The target is Zona pellucida sperm-binding protein 1/4 Ig-like domain-containing protein from Acipenser ruthenus.

Target sequence: MMLKVPKDEFIDLTIKFLVVDANGRYVFAEHIASQCKYSVKKDLDESWLFETAYDGCYVQMEGNQASLQVVLLATAADGRIEITENVPVKCIITTDVEPHPTDYPMNRFTMGDPLYC

Starting nanobody, numbered sequentially along its chain: DVQLVESGGGSVQAGGSLRLSCAASGKTLRNYAVGWFRQAPGKEREGVAAGHEALGATYYADSVKGRFTVSLDNAENTVYLQMNSLKPEDTALYYCAATDNLSIRLSYPSSYDYWGQGTQVTVSS

Structure prediction before any mutation:
Amino acid sequence: MMLKVPKDEFIDLTIKFLVVDANGRYVFAEHIASQCKYSVKKDLDESWLFETAYDGCYVQMEGNQASLQVVLLATAADGRIEITENVPVKCIITTDVEPHPTDYPMNRFTMGDPLYC
Amino acid sequence: DVQLVESGGGSVQAGGSLRLSCAASGKTLRNYAVGWFRQAPGKEREGVAAGHEALGATYYADSVKGRFTVSLDNAENTVYLQMNSLKPEDTALYYCAATDNLSIRLSYPSSYDYWGQGTQVTVSS
Repeated sequence: MMLKVPKDEFIDLTIKFLVVDANGRYVFAEHIASQCKYSVKKDLDESWLFETAYDGCYVQMEGNQASLQVVLLATAADGRIEITENVPVKCIITTDVEPHPTDYPMNRFTMGDPLYC
Repeated sequence: DVQLVESGGGSVQAGGSLRLSCAASGKTLRNYAVGWFRQAPGKEREGVAAGHEALGATYYADSVKGRFTVSLDNAENTVYLQMNSLKPEDTALYYCAATDNLSIRLSYPSSYDYWGQGTQVTVSS
């Protein structure tokens, strides 16, 4: 599962990613990345990239759909947080042994093909 | 629902200080964004200062940076705006606002669902 934030979406701001734990608390994804199978990095085009395995922490499975609640923090150069964005990330899993749905996920905030989440 | 009641407004001379209070009832503000907004006569309502305690987020308008400080008292469920070095251009009706929505811009009035009645701040030369 992947969320890509283009560099020009939040001009002159730095992006941090948070996930919501089982108790409804916000946790910085980078602080739990290794144990939760997350990757948090800046891409070569200076976009911000969050990735997780489908079995990463707090990923919810409903049939062949995976979902994760992500919160973006856009921070100023002094480290103060100026903007928050709630970004539910949803993906259709194509490796299901059941007949794959013919519907392509109509994910309006995905930056990539849902099959490549 | 959350209900918000502002207090601490009044008249002060330029260079003086005031502390505004925003007492909340119904829900704890720990997981809310809370903002201070002001409206001077003939102007649109503008964001002054805001915060979200659980996310560690803060905002200050450029015109108030270094002079104003927003803080939350979790025990009293009250947000404060400490206003120092007040200027005549700070004269306005000040509003407290809150939201538990996570898709927000801290400085935008439209991000906030719950509003207090406002408290008048008047700064004389």

All structures and effects on binding described here are computed predictions, not laboratory measurements.

## Mutant 1

Problem: The starting nanobody has no reliably modelled binding position. What happens with glutamine in place of Ser103 and tyrosine in place of Ile104 in its CDR3 loop?

Solution: Predicted affinity decreases, so the start remains the working design. The mutant's placement is also uncertain, leaving no contacts to explain the loss.

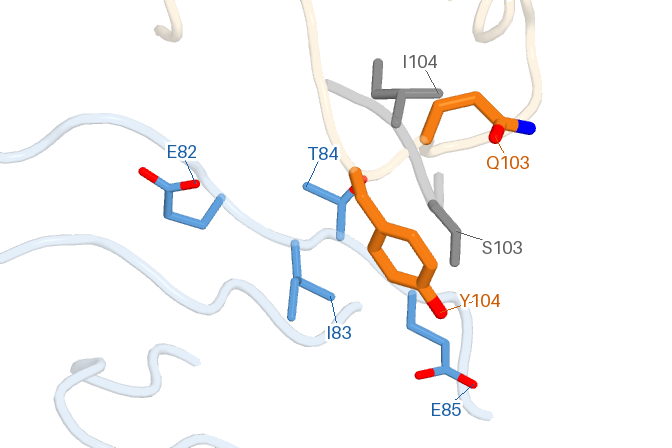
Gln103 and Tyr104 (orange) appear with the overlaid old side chains (gray) and target Glu82 to Glu85 (blue). The close-ups each come from a single predicted structure, whose polar contacts are dashed; the text goes by what most predictions agree on, which may be fewer bonds.

## Mutant 2

Problem: Still without contacts to go on, what do you expect from glycine in place of Ala54, tyrosine in place of Leu106 and arginine in place of Tyr108?

Solution: A large predicted gain makes this the working design. Tyr106 lies against target Ile81, Ile83 and Thr84, hydrogen-bonds to Thr84 and pairs backbones with Glu82. Gly54 grazes target Tyr26, while binder Arg108 finds no lasting partner. An aromatic ring covering a partly hydrophobic strand is the likeliest explanation, though no substitution is tested alone.

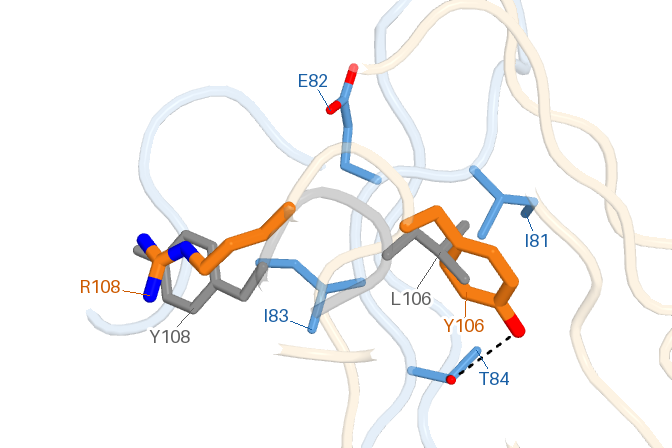
Binder Tyr106 and Arg108 are shown with target Ile81 to Thr84.

## Mutant 3

Problem: Leu102 rests on target Tyr26 and Asn86, Ser103 hydrogen-bonds to target Glu85 and Asn86, and Tyr106 covers the strand. What about serine in place of Leu102, threonine in place of Ser103 and leucine in place of Tyr106?

Solution: Predicted affinity decreases sharply, and no dependable arrangement remains. Losing both the nonpolar bulk at 102 and the ring at 106 plausibly removes too much packing.

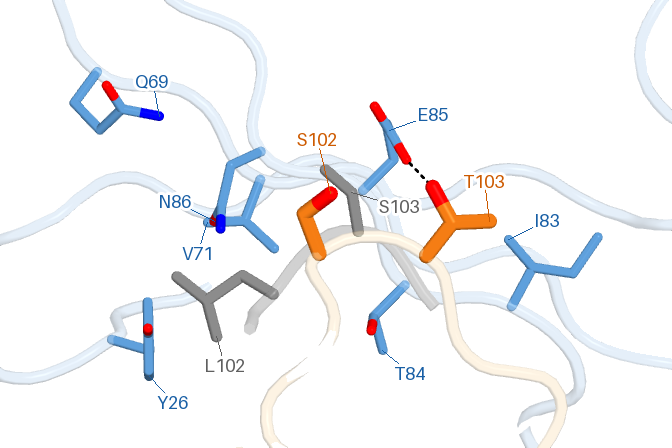
Ser102 and Thr103 appear with target Tyr26, Glu85 and Asn86.

## Mutant 4

Problem: Tyr59 touches target Arg80, while Arg105 and Tyr106 share target Ile83. How does the binder fare with histidine in place of Tyr59, alanine in place of Arg105 and arginine in place of Tyr106?

Solution: It scores far below the working design and cannot be placed reliably. Alanine offers little packing surface, and arginine at 106 may bring unwelcome charge to the target's isoleucines.

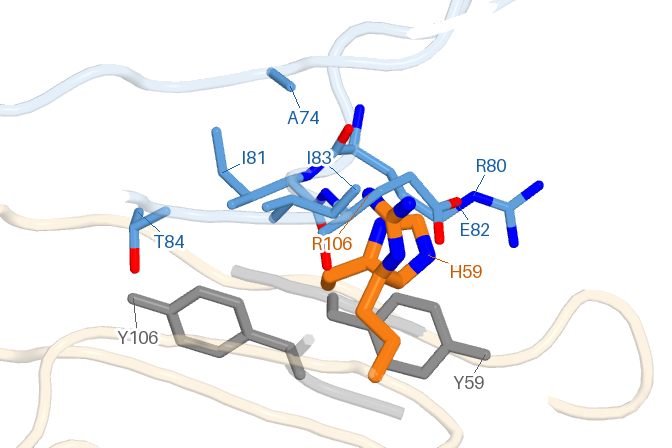
Arg106 and His59 are overlaid on the earlier complex with target Arg80 to Thr84.

## Mutant 5

Problem: Leu55 contacts target Tyr26 and Thr84, and Tyr106 hydrogen-bonds to that threonine. What follows from isoleucine in place of Leu55 and phenylalanine in place of Tyr106?

Solution: Predicted affinity is essentially unchanged, and the working design stays. Ile55 meets target Leu18, Tyr26 and Leu73, and Leu102 gains a backbone bond with target Asn86. Phe106 keeps the packing and backbone pairing without the Thr84 bond, suggesting that the ring matters more than its hydroxyl.

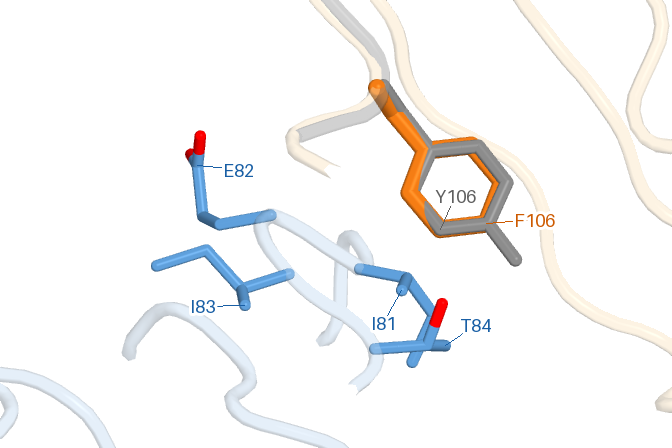
Phe106 is drawn with target Ile81 to Thr84.

## Mutant 6

Problem: In CDR2, Leu55 leans on target Tyr26 and Thr84, and Ala57 on target Ile81. Would lysine in place of Leu55 and glutamine in place of Ala57 help or hurt?

Solution: The pair is expected to hurt badly, leaving the interface undefined. Long polar side chains probably suit these greasy surfaces poorly.

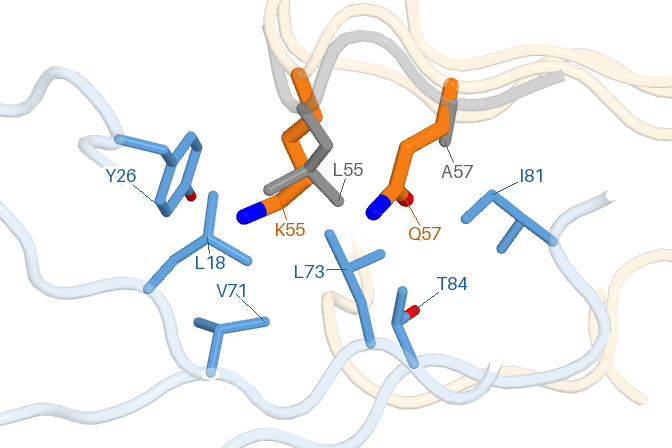
Lys55 and Gln57 are superimposed on the earlier complex with target Leu18, Tyr26 and Ile81.

## Mutant 7

Problem: Arg30 sits near the similarly charged target Arg25, while Glu53 and Tyr112 have no regular target partners. What comes of tyrosine in place of Arg30, serine in place of Glu53 and phenylalanine in place of Tyr112?

Solution: The mutant scores about level and is not adopted. None of the new residues consistently reaches the target, and relieving the possible repulsion apparently offers little.

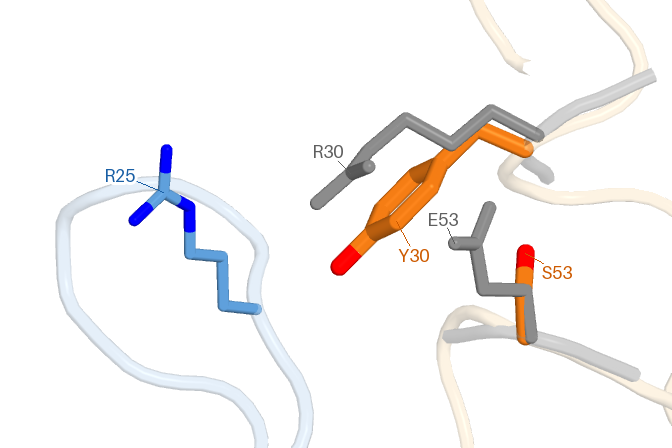
Tyr30 and Ser53 are shown with target Arg25.

## Mutant 8

Problem: Ser103 bonds to target Glu85 and Asn86, Ile104 pairs backbones with target Thr84, and Arg105 rests on target Ile83. What about glutamine in place of Ser103, valine in place of Ile104 and tyrosine in place of Arg105?

Solution: The predicted loss is large. Val104 and Tyr105 preserve their predecessors' contacts, but Gln103 loses the Asn86 backbone bond. Elsewhere, binder Tyr60, Lys65 and Tyr106 release target Arg80, Asp78 and Ile81, respectively. The bulkier newcomers may shift the whole binder.

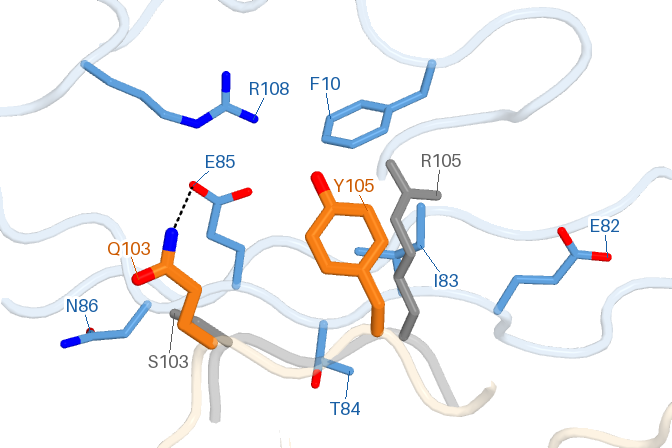
Gln103 and Tyr105 appear with target Glu82 to Asn86.

## Mutant 9

Problem: Leu102 touches target Tyr26 and Asn86, and Arg105 and Tyr106 meet target Ile83. What do lysine in place of Leu102, tyrosine in place of Arg105 and tryptophan in place of Tyr106 do?

Solution: They are predicted to destabilize the complex greatly. Both aromatics retain the earlier contacts, whereas Lys102 holds target Asn86 but leaves Tyr26, Thr84 and Glu85. That makes lysine a suspect, although removing Arg105 could contribute.

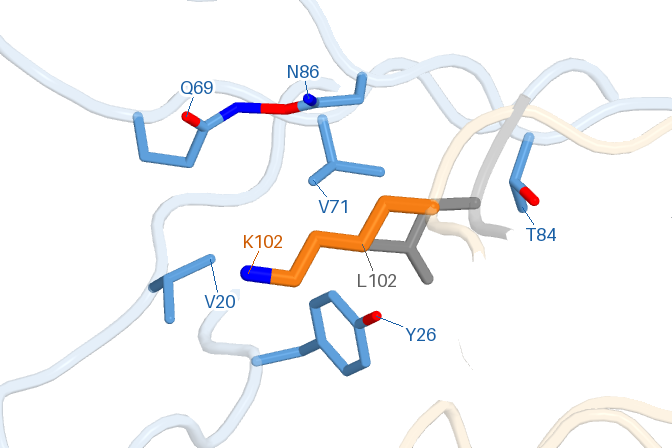
Lys102 is drawn with target Tyr26, Gln69 and Asn86.

## Mutant 10

Problem: Tyr59 lies against target Arg80, and Ile104 pairs backbones with target Thr84. Which way do asparagine in place of Tyr59 and valine in place of Ile104 move the prediction?

Solution: Predicted affinity increases, and both substitutions join the working design. Asn59 touches target Arg80 and Ile81 and hydrogen-bonds to the latter's backbone, while Val104 keeps its pairing. His52 and Leu55 gain packing with target Tyr26 and Leu18, respectively, though Tyr60 and Leu102 each lose a backbone bond. The compact amide may fit the strand's edge better, but valine's share is unknown.

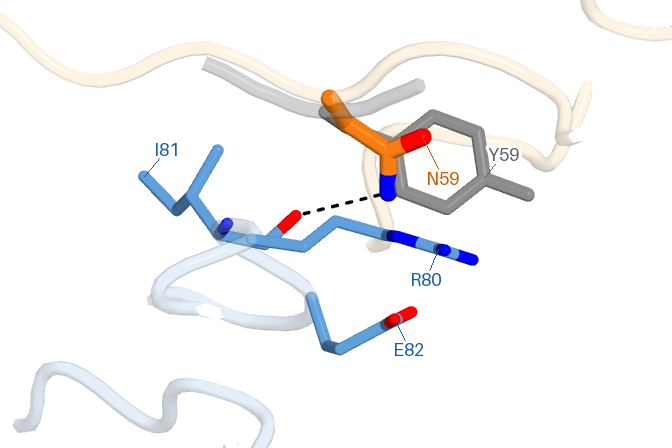
Asn59 is shown with target Arg80, Ile81 and Glu82.

## Mutant 11

Problem: Asn31 brushes target Gly24, Thr58 pairs backbones with target Ile81, and Tyr106 covers the strand. What results from glutamine in place of Asn31, glycine in place of Thr58 and leucine in place of Tyr106?

Solution: There is a steep predicted loss, with no trustworthy binding geometry. Leucine at 106 again accompanies an undefined interface, although flexible glycine might also loosen CDR2.

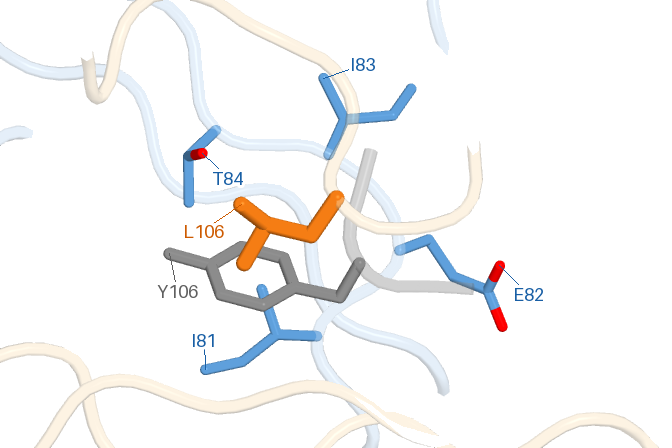
Leu106 appears with target Ile81 to Thr84.

## Mutant 12

Problem: Tyr106 spans target Ile81 to Thr84, while Ser107 makes no persistent contact. How do phenylalanine in place of Tyr106 and arginine in place of Ser107 compare?

Solution: The mutant scores below the working design. Phe106 lacks the target Ile83 contact and Thr84 hydrogen bond, and Arg107 approaches target Arg80. Since phenylalanine is tolerated in mutant 5, charge repulsion is a reasonable inference, though other contacts also shift.

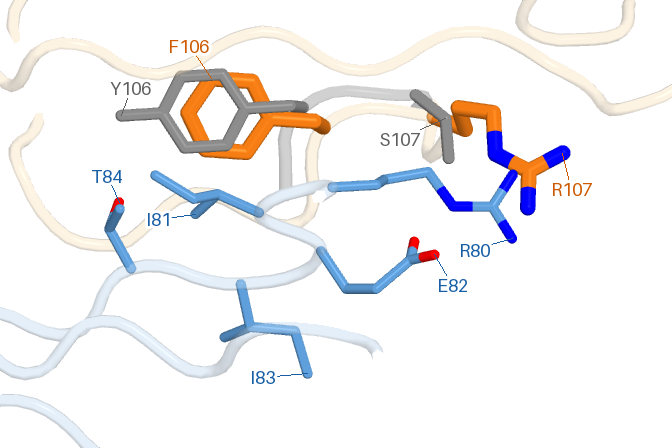
Phe106 and Arg107 are drawn with target Arg80 to Thr84.

## Mutant 13

Problem: Ser103 touches target Glu85 and bonds to Asn86, while Tyr106 covers the target's isoleucines. What happens with threonine in place of Ser103 and histidine in place of Tyr106?

Solution: Predicted affinity decreases greatly, and the binder's position becomes uncertain. Histidine's smaller, more polar ring may pack poorly, or threonine's extra methyl may crowd the strand.

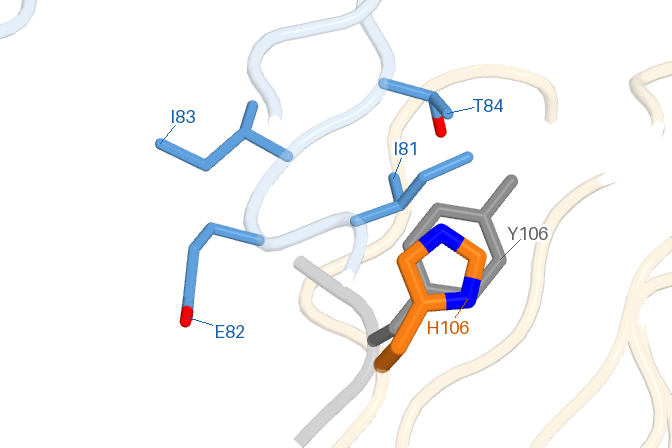
His106 is shown with target Ile81 to Thr84.

## Mutant 14

Problem: Arg30 neighbors target Arg25, His52 touches target Tyr26, and Arg105 meets target Ile83 and now forms a salt bridge with Glu85. What about phenylalanine in place of Arg30 and proline in place of both His52 and Arg105?

Solution: These are expected to hurt severely, and no credible interface emerges. Besides removing contacting side chains, the prolines restrict the backbone and may distort both loops.

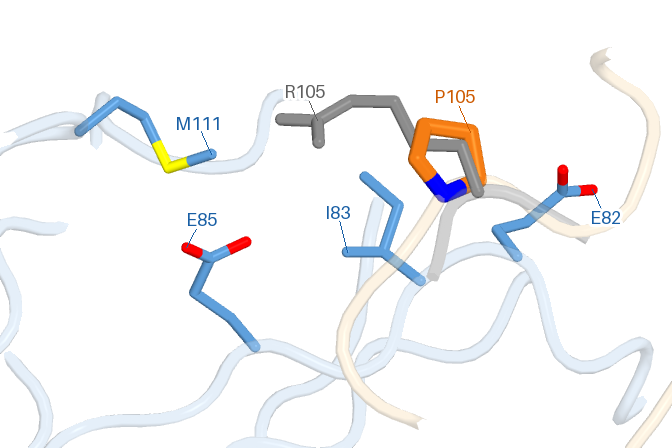
Pro105 is overlaid on the earlier complex with target Glu82, Ile83 and Glu85.

## Mutant 15

Problem: Thr58 and Asn59 both hydrogen-bond to the backbone of target Ile81. What follows from phenylalanine in place of Thr58 and arginine in place of Asn59?

Solution: The mutant scores far below the working design. Both bonds disappear, and Arg59 touches only target Arg80. Binder Asp62 and Arg105 also lose their salt bridges to target Arg80 and Glu85. Added bulk and positive charge probably push CDR2 away.

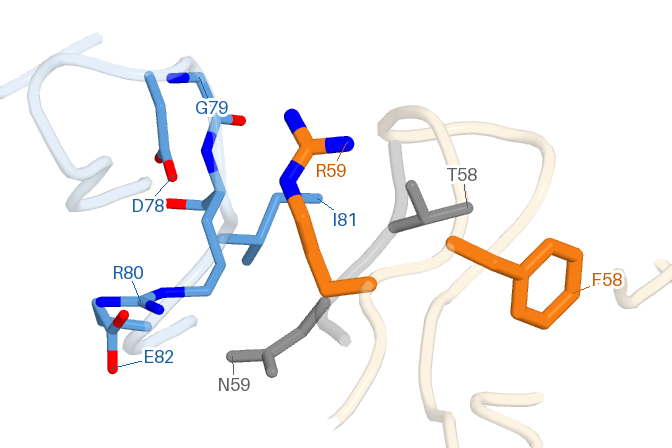
Phe58 and Arg59 appear with target Asp78 to Glu82.

## What the predictions favor

The best design is mutant 10, which carries Gly54, Asn59, Val104, Tyr106 and Arg108 and scores far above the start, with a confidently modelled interface.

Its sequence: DVQLVESGGGSVQAGGSLRLSCAASGKTLRNYAVGWFRQAPGKEREGVAAGHEGLGATNYADSVKGRFTVSLDNAENTVYLQMNSLKPEDTALYYCAATDNLSVRYSRPSSYDYWGQGTQVTVSS

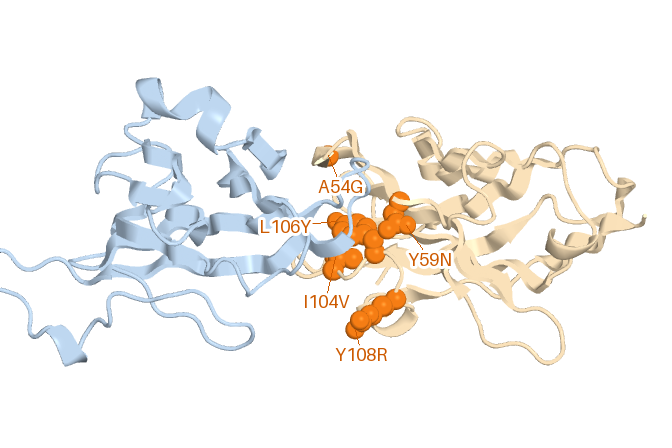
The final complex shows the target in pale blue, the binder in pale orange and the substituted side chains as orange spheres.

The predictions favor a binder that follows the target's backbone from Ile81 to Asn86, using backbone hydrogen bonds at binder positions 58, 104 and 106 and compact polar side chains at 59 and 103. Position 106 does best with tyrosine over the target's isoleucines, with phenylalanine tolerated in one setting. Aliphatic residues at binder 55 and 102 suit the patch around target Tyr26, and small Ala57 fits against target Ile81. Binder Asp62, Lys65 and Arg105 complement target Arg80, Asp78 and Glu85, respectively.

Because the substitutions come in groups, the warnings are inferences. In the binder, the predictions disfavor lysine at 55 or 102, arginine at 59 or 107, larger residues at 103, proline in the contacting loops, and leucine, arginine or histidine at 106.